Tuning a nanobody against a DUF7674 protein

An aspartate projects from a helix of the target, a DUF7674 domain-containing protein from Bacillota, with a leucine on one side and a phenylalanine on the other. What should a nanobody offer a site where charge and hydrophobic surface lie so close together?

The target sequence is: MNKKSEEFLKVMLDFLPSADDAYRKSIADYGEVLETVIIEDIFMPEIIKLLSEERNINLLESIFKYFEEVSNDEDAHLKNIFSITVLEILGNDRTILGTAQKYMGTKTIQLQIEADRALGRI

The starting nanobody is: QLQLVESGGGLVQAGGSMRLSCAASGTSDIRSMGWHRQAPGKQRELVAKIILSIDVYDDSVKGRFTISRDNTKNTVYLQMNSLKVEDTAVYYCAARDRDPIDIGYWGQGTQVTVSS

Modelled complex:
Amino acid sequence: MNKKSEEFLKVMLDFLPSADDAYRKSIADYGEVLETVIIEDIFMPEIIKLLSEERNINLLESIFKYFEEVSNDEDAHLKNIFSITVLEILGNDRTILGTAQKYMGTKTIQLQIEADRALGRI
Amino acid sequence: QLQLVESGGGLVQAGGSMRLSCAASGTSDIRSMGWHRQAPGKQRELVAKIILSIDVYDDSVKGRFTISRDNTKNTVYLQMNSLKVEDTAVYYCAARDRDPIDIGYWGQGTQVTVSS
């Protein structure tokens, strides 16, 4: 795991502190940090819930502001992890994606389109 | 190994203002700092925090509270304006450093009481 993807996981824990116990359990269960498992199974369910409820607008705006920083990062591994986890899951449901696009910056929208094309969704 | 010291709480009338501060002592690279609050009979909830360069606010305080940080002193401030009785709570400073484990640090809390 490179330094950029490690920072991504830690920053997501700062946004989503309710995920702390599940994060620790995942490391204990697998004996290592599995980046894609943590993002897909722990962080994304909480992000999907935030998007479906739209109750915590400022938190959503802040998370997607960070996603725009990630989308503009020069680190190819970080952007690949982000694309194959966050963006693939956001693209699974048209309603969720439509809501998420309200918060996405320009680069994140571009990467979302690329991810959806790579999966044959568009 | 990080210690957090809050100051600034107390009694204030509704519509008034108050500023909280939280100084972090010890090492080193702090990834995030901010404030949570707990009203009687309620769960502790986020008020505001700074994560790297990004400010996060709970919807209930947006436009009324402003968080800021002085990195040279490892200190975070919460300016609370237009206070409401509903803002009455114990306010806790919280921080995380950049160590690889998700160790969270909490202050002792400071009471803020908003009277009508």

Every structure and binding outcome here is a computer prediction, not a measurement. Residues are numbered sequentially along each chain, without an antibody scheme, which makes that aspartate Asp14. All replacements are in the nanobody, and each design is compared with the parent sequence, the best one so far.

What happens with Lys49Arg + Asp102Ile? Lys49 in CDR2 hydrogen-bonds to the backbone of target Asp14, while Asp102 in CDR3 only grazes target Arg24. Predicted binding is about the same, and the parent sequence stays. Arg49 keeps the bond and reaches target Pro17, and Ile102 lies against target Leu13 and Tyr23. Binder Asp55 loses its backbone bond to target Ser62, so gains and losses may cancel.

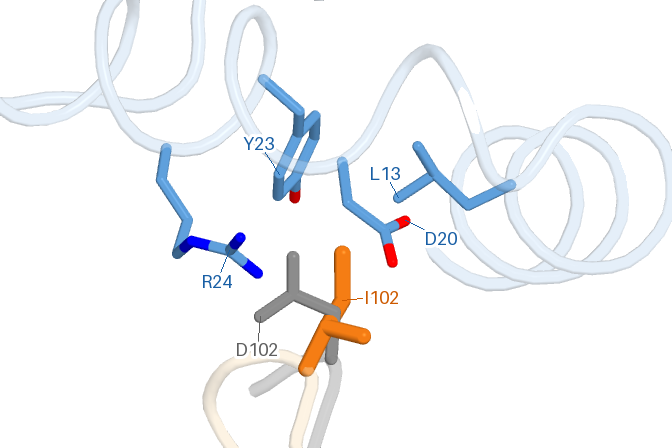
Asp102Ile, with the old side chain in gray, the new one in orange, and target Leu13, Asp20, Tyr23 and Arg24 in blue. In every panel, a dashed line is a polar contact in that particular model; only those that persist from model to model count as bonds in the text.

What does Gly104Tyr do at a CDR3 position with no steady target contact? It is predicted to be harmless but brings no gain, and is not kept. The tyrosine finds no lasting partner on the target either, which probably explains why.

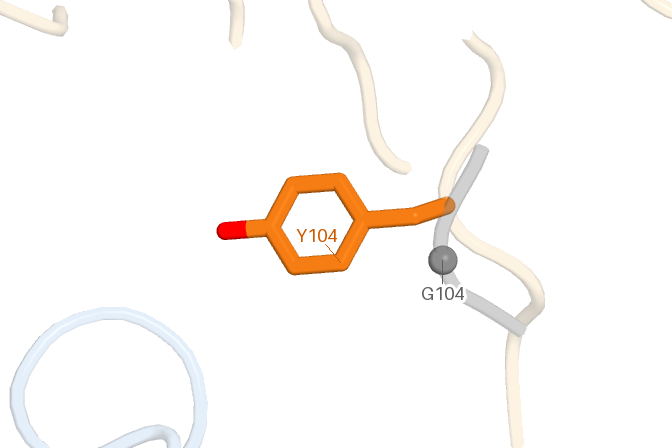
Gly104Tyr, with no target residue near enough to draw.

How does the site take two aromatic rings, Ser32Phe + Leu52Tyr? Ser32 in CDR1 hydrogen-bonds to target Asp14, and Leu52 in CDR2 rests on target Val11. The pair is predicted to destabilize the complex severely, and no reliable pose emerges. Crowding is plausible, though either ring could be responsible.

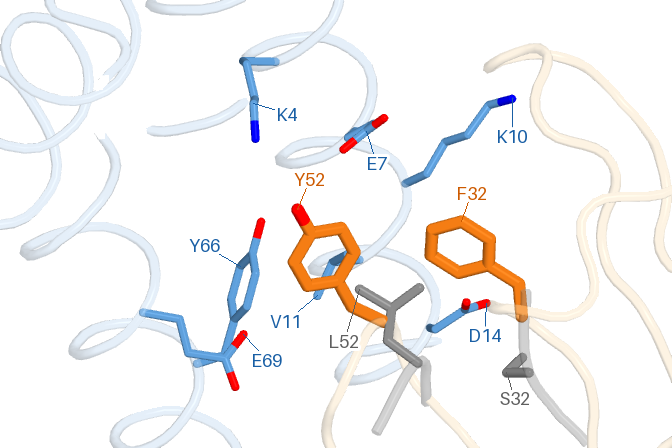
Ser32Phe + Leu52Tyr among target residues including Lys10, Val11, Asp14 and Tyr66.

What about Ser53Asp + Asp102Leu? Ser53 in CDR2 only brushes target Glu69, as Asp102 does target Arg24. The modelled interface improves, and this design becomes the parent sequence. Leu102 nestles among target Leu13, Asp20, Tyr23 and Arg24, whereas Asp53 puts a negative charge beside that of Glu69. The leucine's packing looks the likelier benefit, but the two arrived together. The earlier isoleucine touched less of this patch, though it too came with a second replacement.

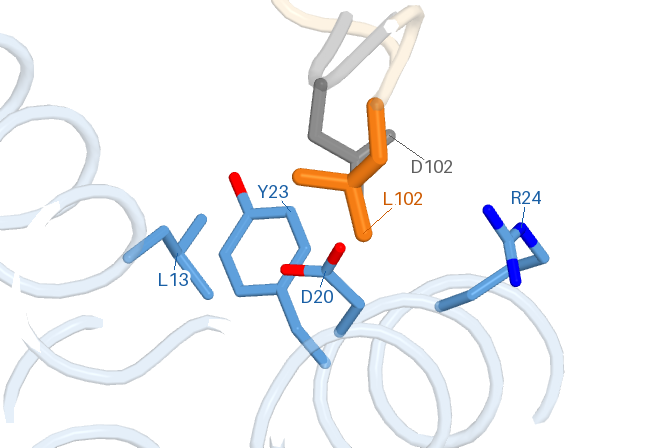
Asp102Leu beside target Leu13, Asp20, Tyr23 and Arg24.

What follows from Ile54Trp, when this CDR2 isoleucine lies against target Phe15, Ser62, Lys65, Tyr66 and Glu69? The design is expected to be a far weaker binder. It cannot be placed on the target with confidence, perhaps because a space that fits isoleucine has no room for an indole.

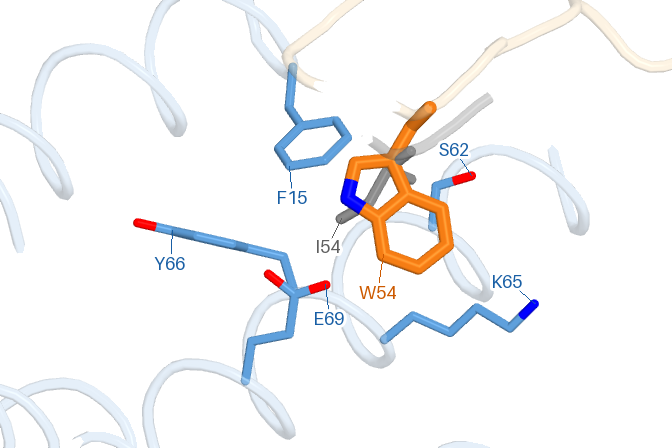
Ile54Trp with target Phe15, Ser62, Lys65, Tyr66 and Glu69.

How does tryptophan fare in CDR3 as Asp99Trp, where the aspartate hardly reaches target Lys10? It is predicted to diminish binding sharply, again leaving the pose uncertain. So faint a contact does not explain the loss. The aspartate may help shape the loop, or the ring may not fit.

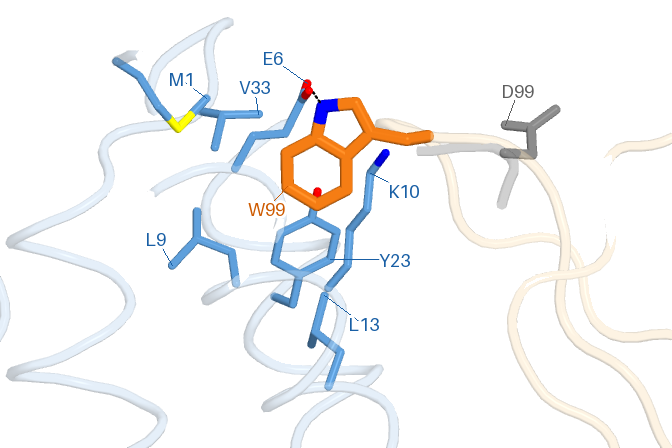
Asp99Trp with nearby target residues, including Leu9, Lys10, Leu13 and Tyr23.

What if two charges go at once, in Asp53Phe + Arg96Gly? Asp53 sits near target Glu69, and Arg96 in CDR3 forms salt bridges with target Asp14 and Asp20. The modelled interface deteriorates greatly, with no dependable pose. Glycine cannot make those bridges and may loosen the loop, although the phenylalanine could share the blame.

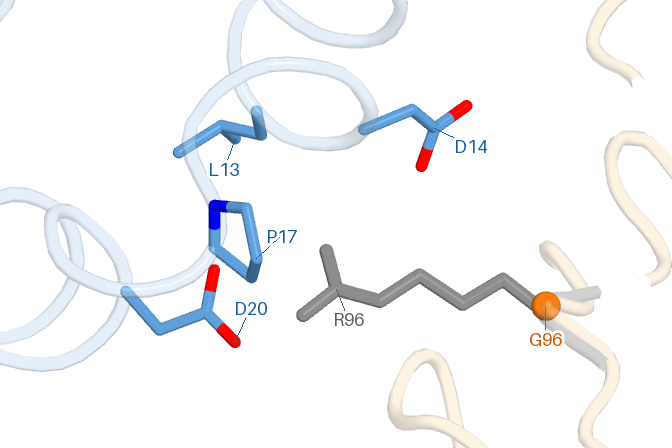
Arg96Gly, laid onto the parent sequence's pose, with target Leu13, Asp14, Pro17 and Asp20.

What would you expect of Arg98Trp? In the parent sequence, this CDR3 arginine hydrogen-bonds through its backbone to target Lys10. The replacement is predicted to boost binding and is carried forward. Trp98 keeps that bond and spreads over target Glu7, Lys10 and Val11, while binder Ser32 regains a hydrogen bond to target Asp14. The broad ring probably suits the valine and the hydrocarbon stems of its charged neighbours.

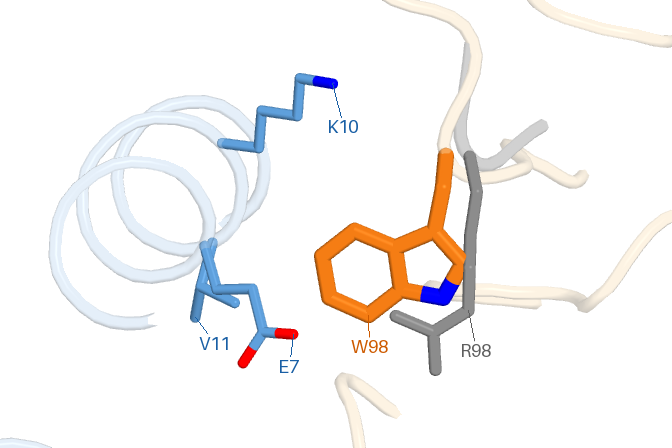
Arg98Trp beside target Glu7, Lys10 and Val11.

Which way does Ile101Val tip things, given that this CDR3 isoleucine makes a backbone hydrogen bond to target Arg24? It is predicted to stabilize the complex, and joins the parent sequence. Val101 leans on target Lys10 instead, suggesting that the smaller side chain lets the loop settle differently.

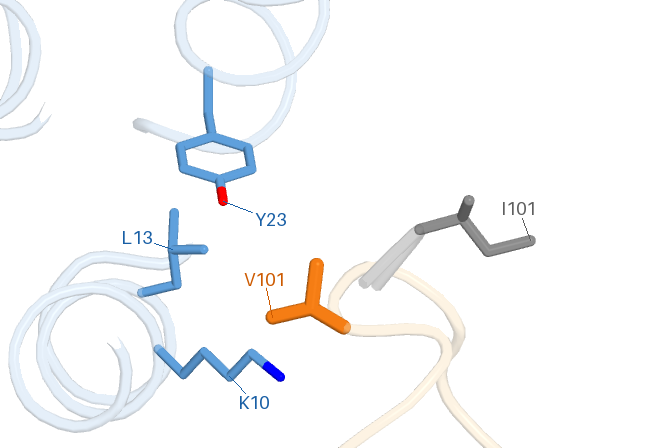
Ile101Val, with the old binder laid onto the new pose, near target Lys10, Leu13 and Tyr23.

What comes of Arg31His in CDR1? The arginine lies against target Lys10 and Asp14, bonding to the backbone of the first and forming a salt bridge with the second. A much weaker binder is expected. His31 hydrogen-bonds to both and touches target Val11, but the salt bridge is gone, and binder Ser32, Trp98 and Val101 lose packing. A shorter, mostly neutral side chain seems a poor substitute beside Asp14.

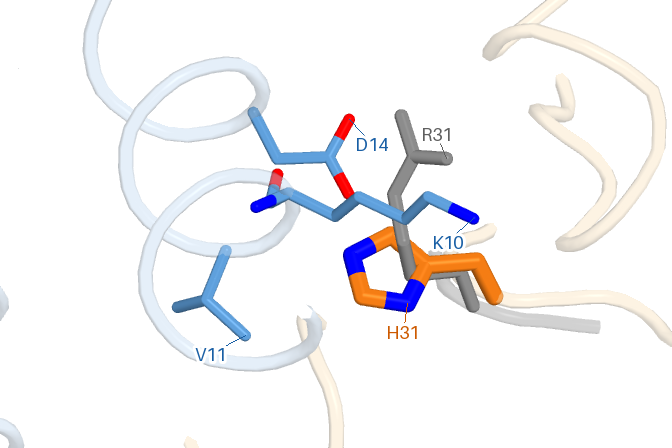
Arg31His with target Lys10, Val11 and Asp14.

How does Leu102Lys play out, with the leucine seated among target Leu13, Asp20, Tyr23 and Arg24? It is predicted to be harmful. Lysine makes no steady contact, even with Asp20, and binder Val101 leaves target Lys10. This single replacement supports the inference that the patch favors a hydrophobic partner.

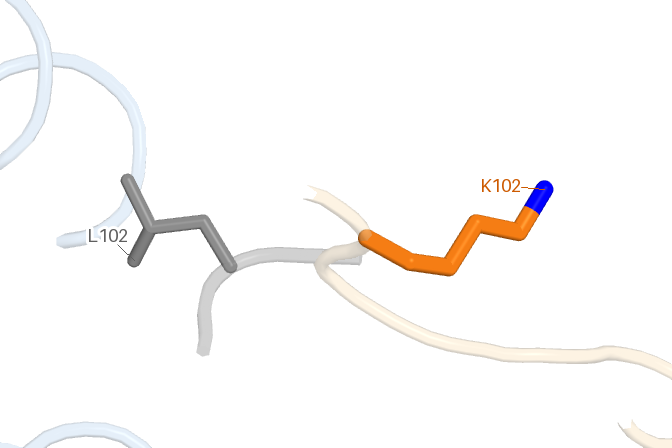
Leu102Lys, with the old binder laid onto the new pose and no target residue within drawing range.

What does Asp55Leu change, where CDR2 hydrogen-bonds through its backbone to target Ser62? The modelled interface is about as good as before, so aspartate stays. Leucine preserves the bond, probably because a backbone contact asks little of the side chain.

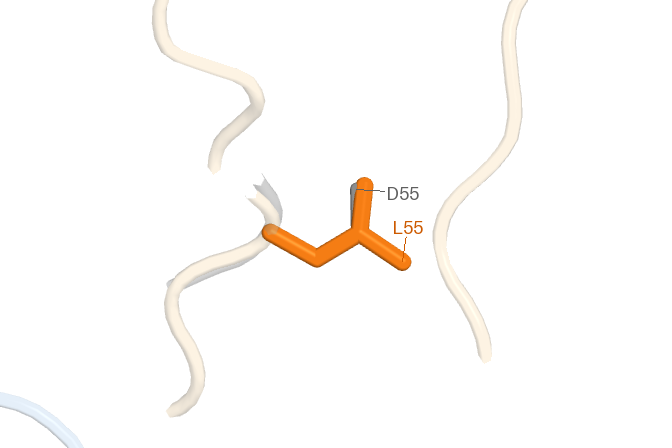
Asp55Leu, with no target residue close enough to appear.

And Tyr57Thr, at a CDR2 position that only skims target Asn58? Predicted binding holds level, and the parent sequence stands. Thr57 makes a backbone hydrogen bond to Asn58, and binder Val56 and Asp59 gain packing against target Leu59 and Asn58, respectively. The contacts do not explain why no benefit follows.

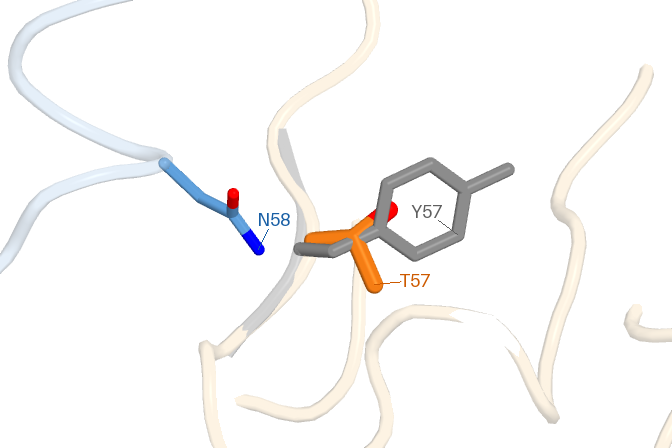
Tyr57Thr next to target Asn58.

How does the target respond to Ser32His + Lys49Asn? Ser32 touches and hydrogen-bonds to target Asp14, whose backbone bonds to Lys49. The pair is predicted to be very harmful. His32 keeps the serine's contacts, but Asn49 scarcely reaches Asp14, and binder Arg31 and Trp98 lose packing. Since arginine kept the bond at position 49, length may matter there, although bulk at position 32 could also be the trouble.

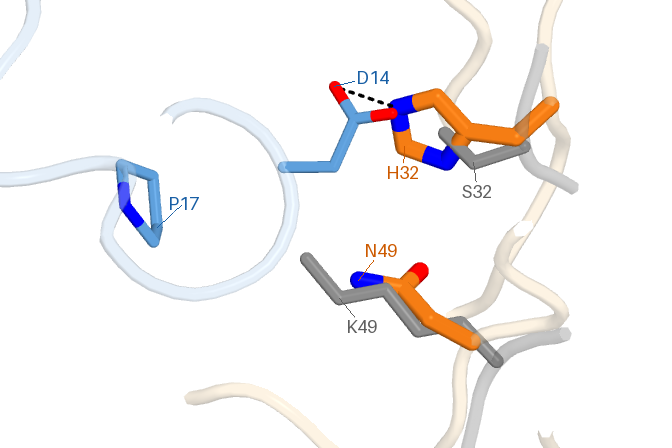
Ser32His + Lys49Asn with target Asp14 and Pro17.

Where does Asp53His + Trp98Tyr lead? Asp53 faces the like charge of target Glu69, and Trp98 covers target Glu7, Lys10 and Val11. The modelled interface deteriorates. His53 touches and hydrogen-bonds to Glu69, but Tyr98 retains only the backbone bond to Lys10, and binder Ser32 loses its bond to target Asp14. The lost indole packing may outweigh the gain, though neither replacement is tested alone.

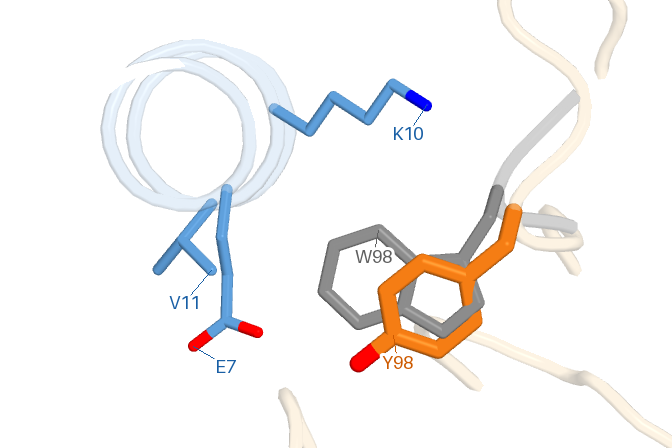
Trp98Tyr beside target Glu7, Lys10 and Val11.

What is the net effect of Val56Tyr + Arg96Ser? Val56 in CDR2 rests on target Phe15, while Arg96 bridges target Asp14 and Asp20. Together the replacements are predicted to diminish binding greatly. Tyr56 extends across target Phe15, Leu59 and Ser62, but Ser96 makes only glancing contact with Asp14. Both designs lacking Arg96 fare very poorly, which points to its salt bridges, although each carries another replacement.

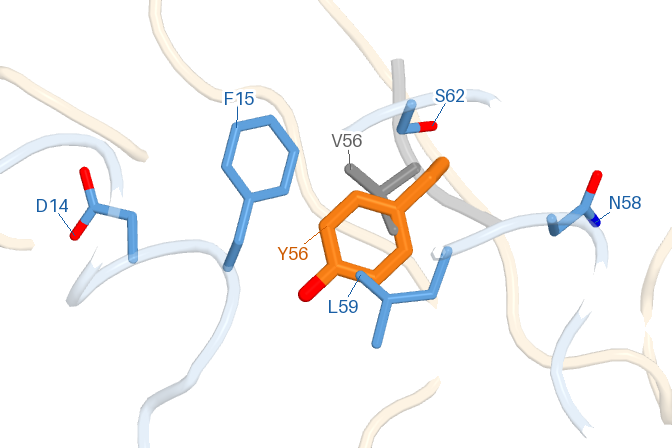
Val56Tyr with target Asp14, Phe15, Asn58, Leu59 and Ser62.

The best design overall carries Ser53Asp + Arg98Trp + Ile101Val + Asp102Leu. Its interface is modelled with confidence, and it is expected to be a far stronger binder than the starting nanobody.

Its sequence is: QLQLVESGGGLVQAGGSMRLSCAASGTSDIRSMGWHRQAPGKQRELVAKIILDIDVYDDSVKGRFTISRDNTKNTVYLQMNSLKVEDTAVYYCAARDWDPVLIGYWGQGTQVTVSS

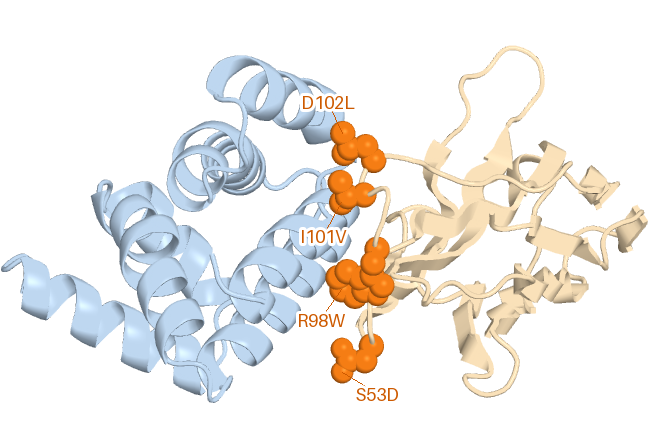
The whole final complex, with the target in pale blue, the binder in pale orange, and the side chains that differ from the start as orange spheres.

So what does this target want? The predictions favor surrounding its Asp14 with long, positive side chains, the binder's Arg31, Lys49 and Arg96, alongside a small, polar Ser32. Around target Val11 and Phe15 they favor keeping the aliphatic CDR2 residues Ile51, Leu52, Ile54 and Val56. Framework Asp59 and Lys62 hydrogen-bond to target Asn58, though neither is tested.

In CDR3, the predictions favor tryptophan at 98 over target Glu7, Lys10 and Val11, valine at 101 against Lys10, and leucine at 102 on the patch around target Leu13 and Tyr23. Binder positions 55, 57 and 104 tolerate the replacements tried, and the value of Asp53 remains unresolved. The predictions argue against histidine at 31, tryptophan at 54 or 99, and lysine at 102. Less certainly, because the evidence comes from pairs, they also discourage rings at 32 or 52, a shorter side chain at 49, tyrosine at 98 and the removal of Arg96.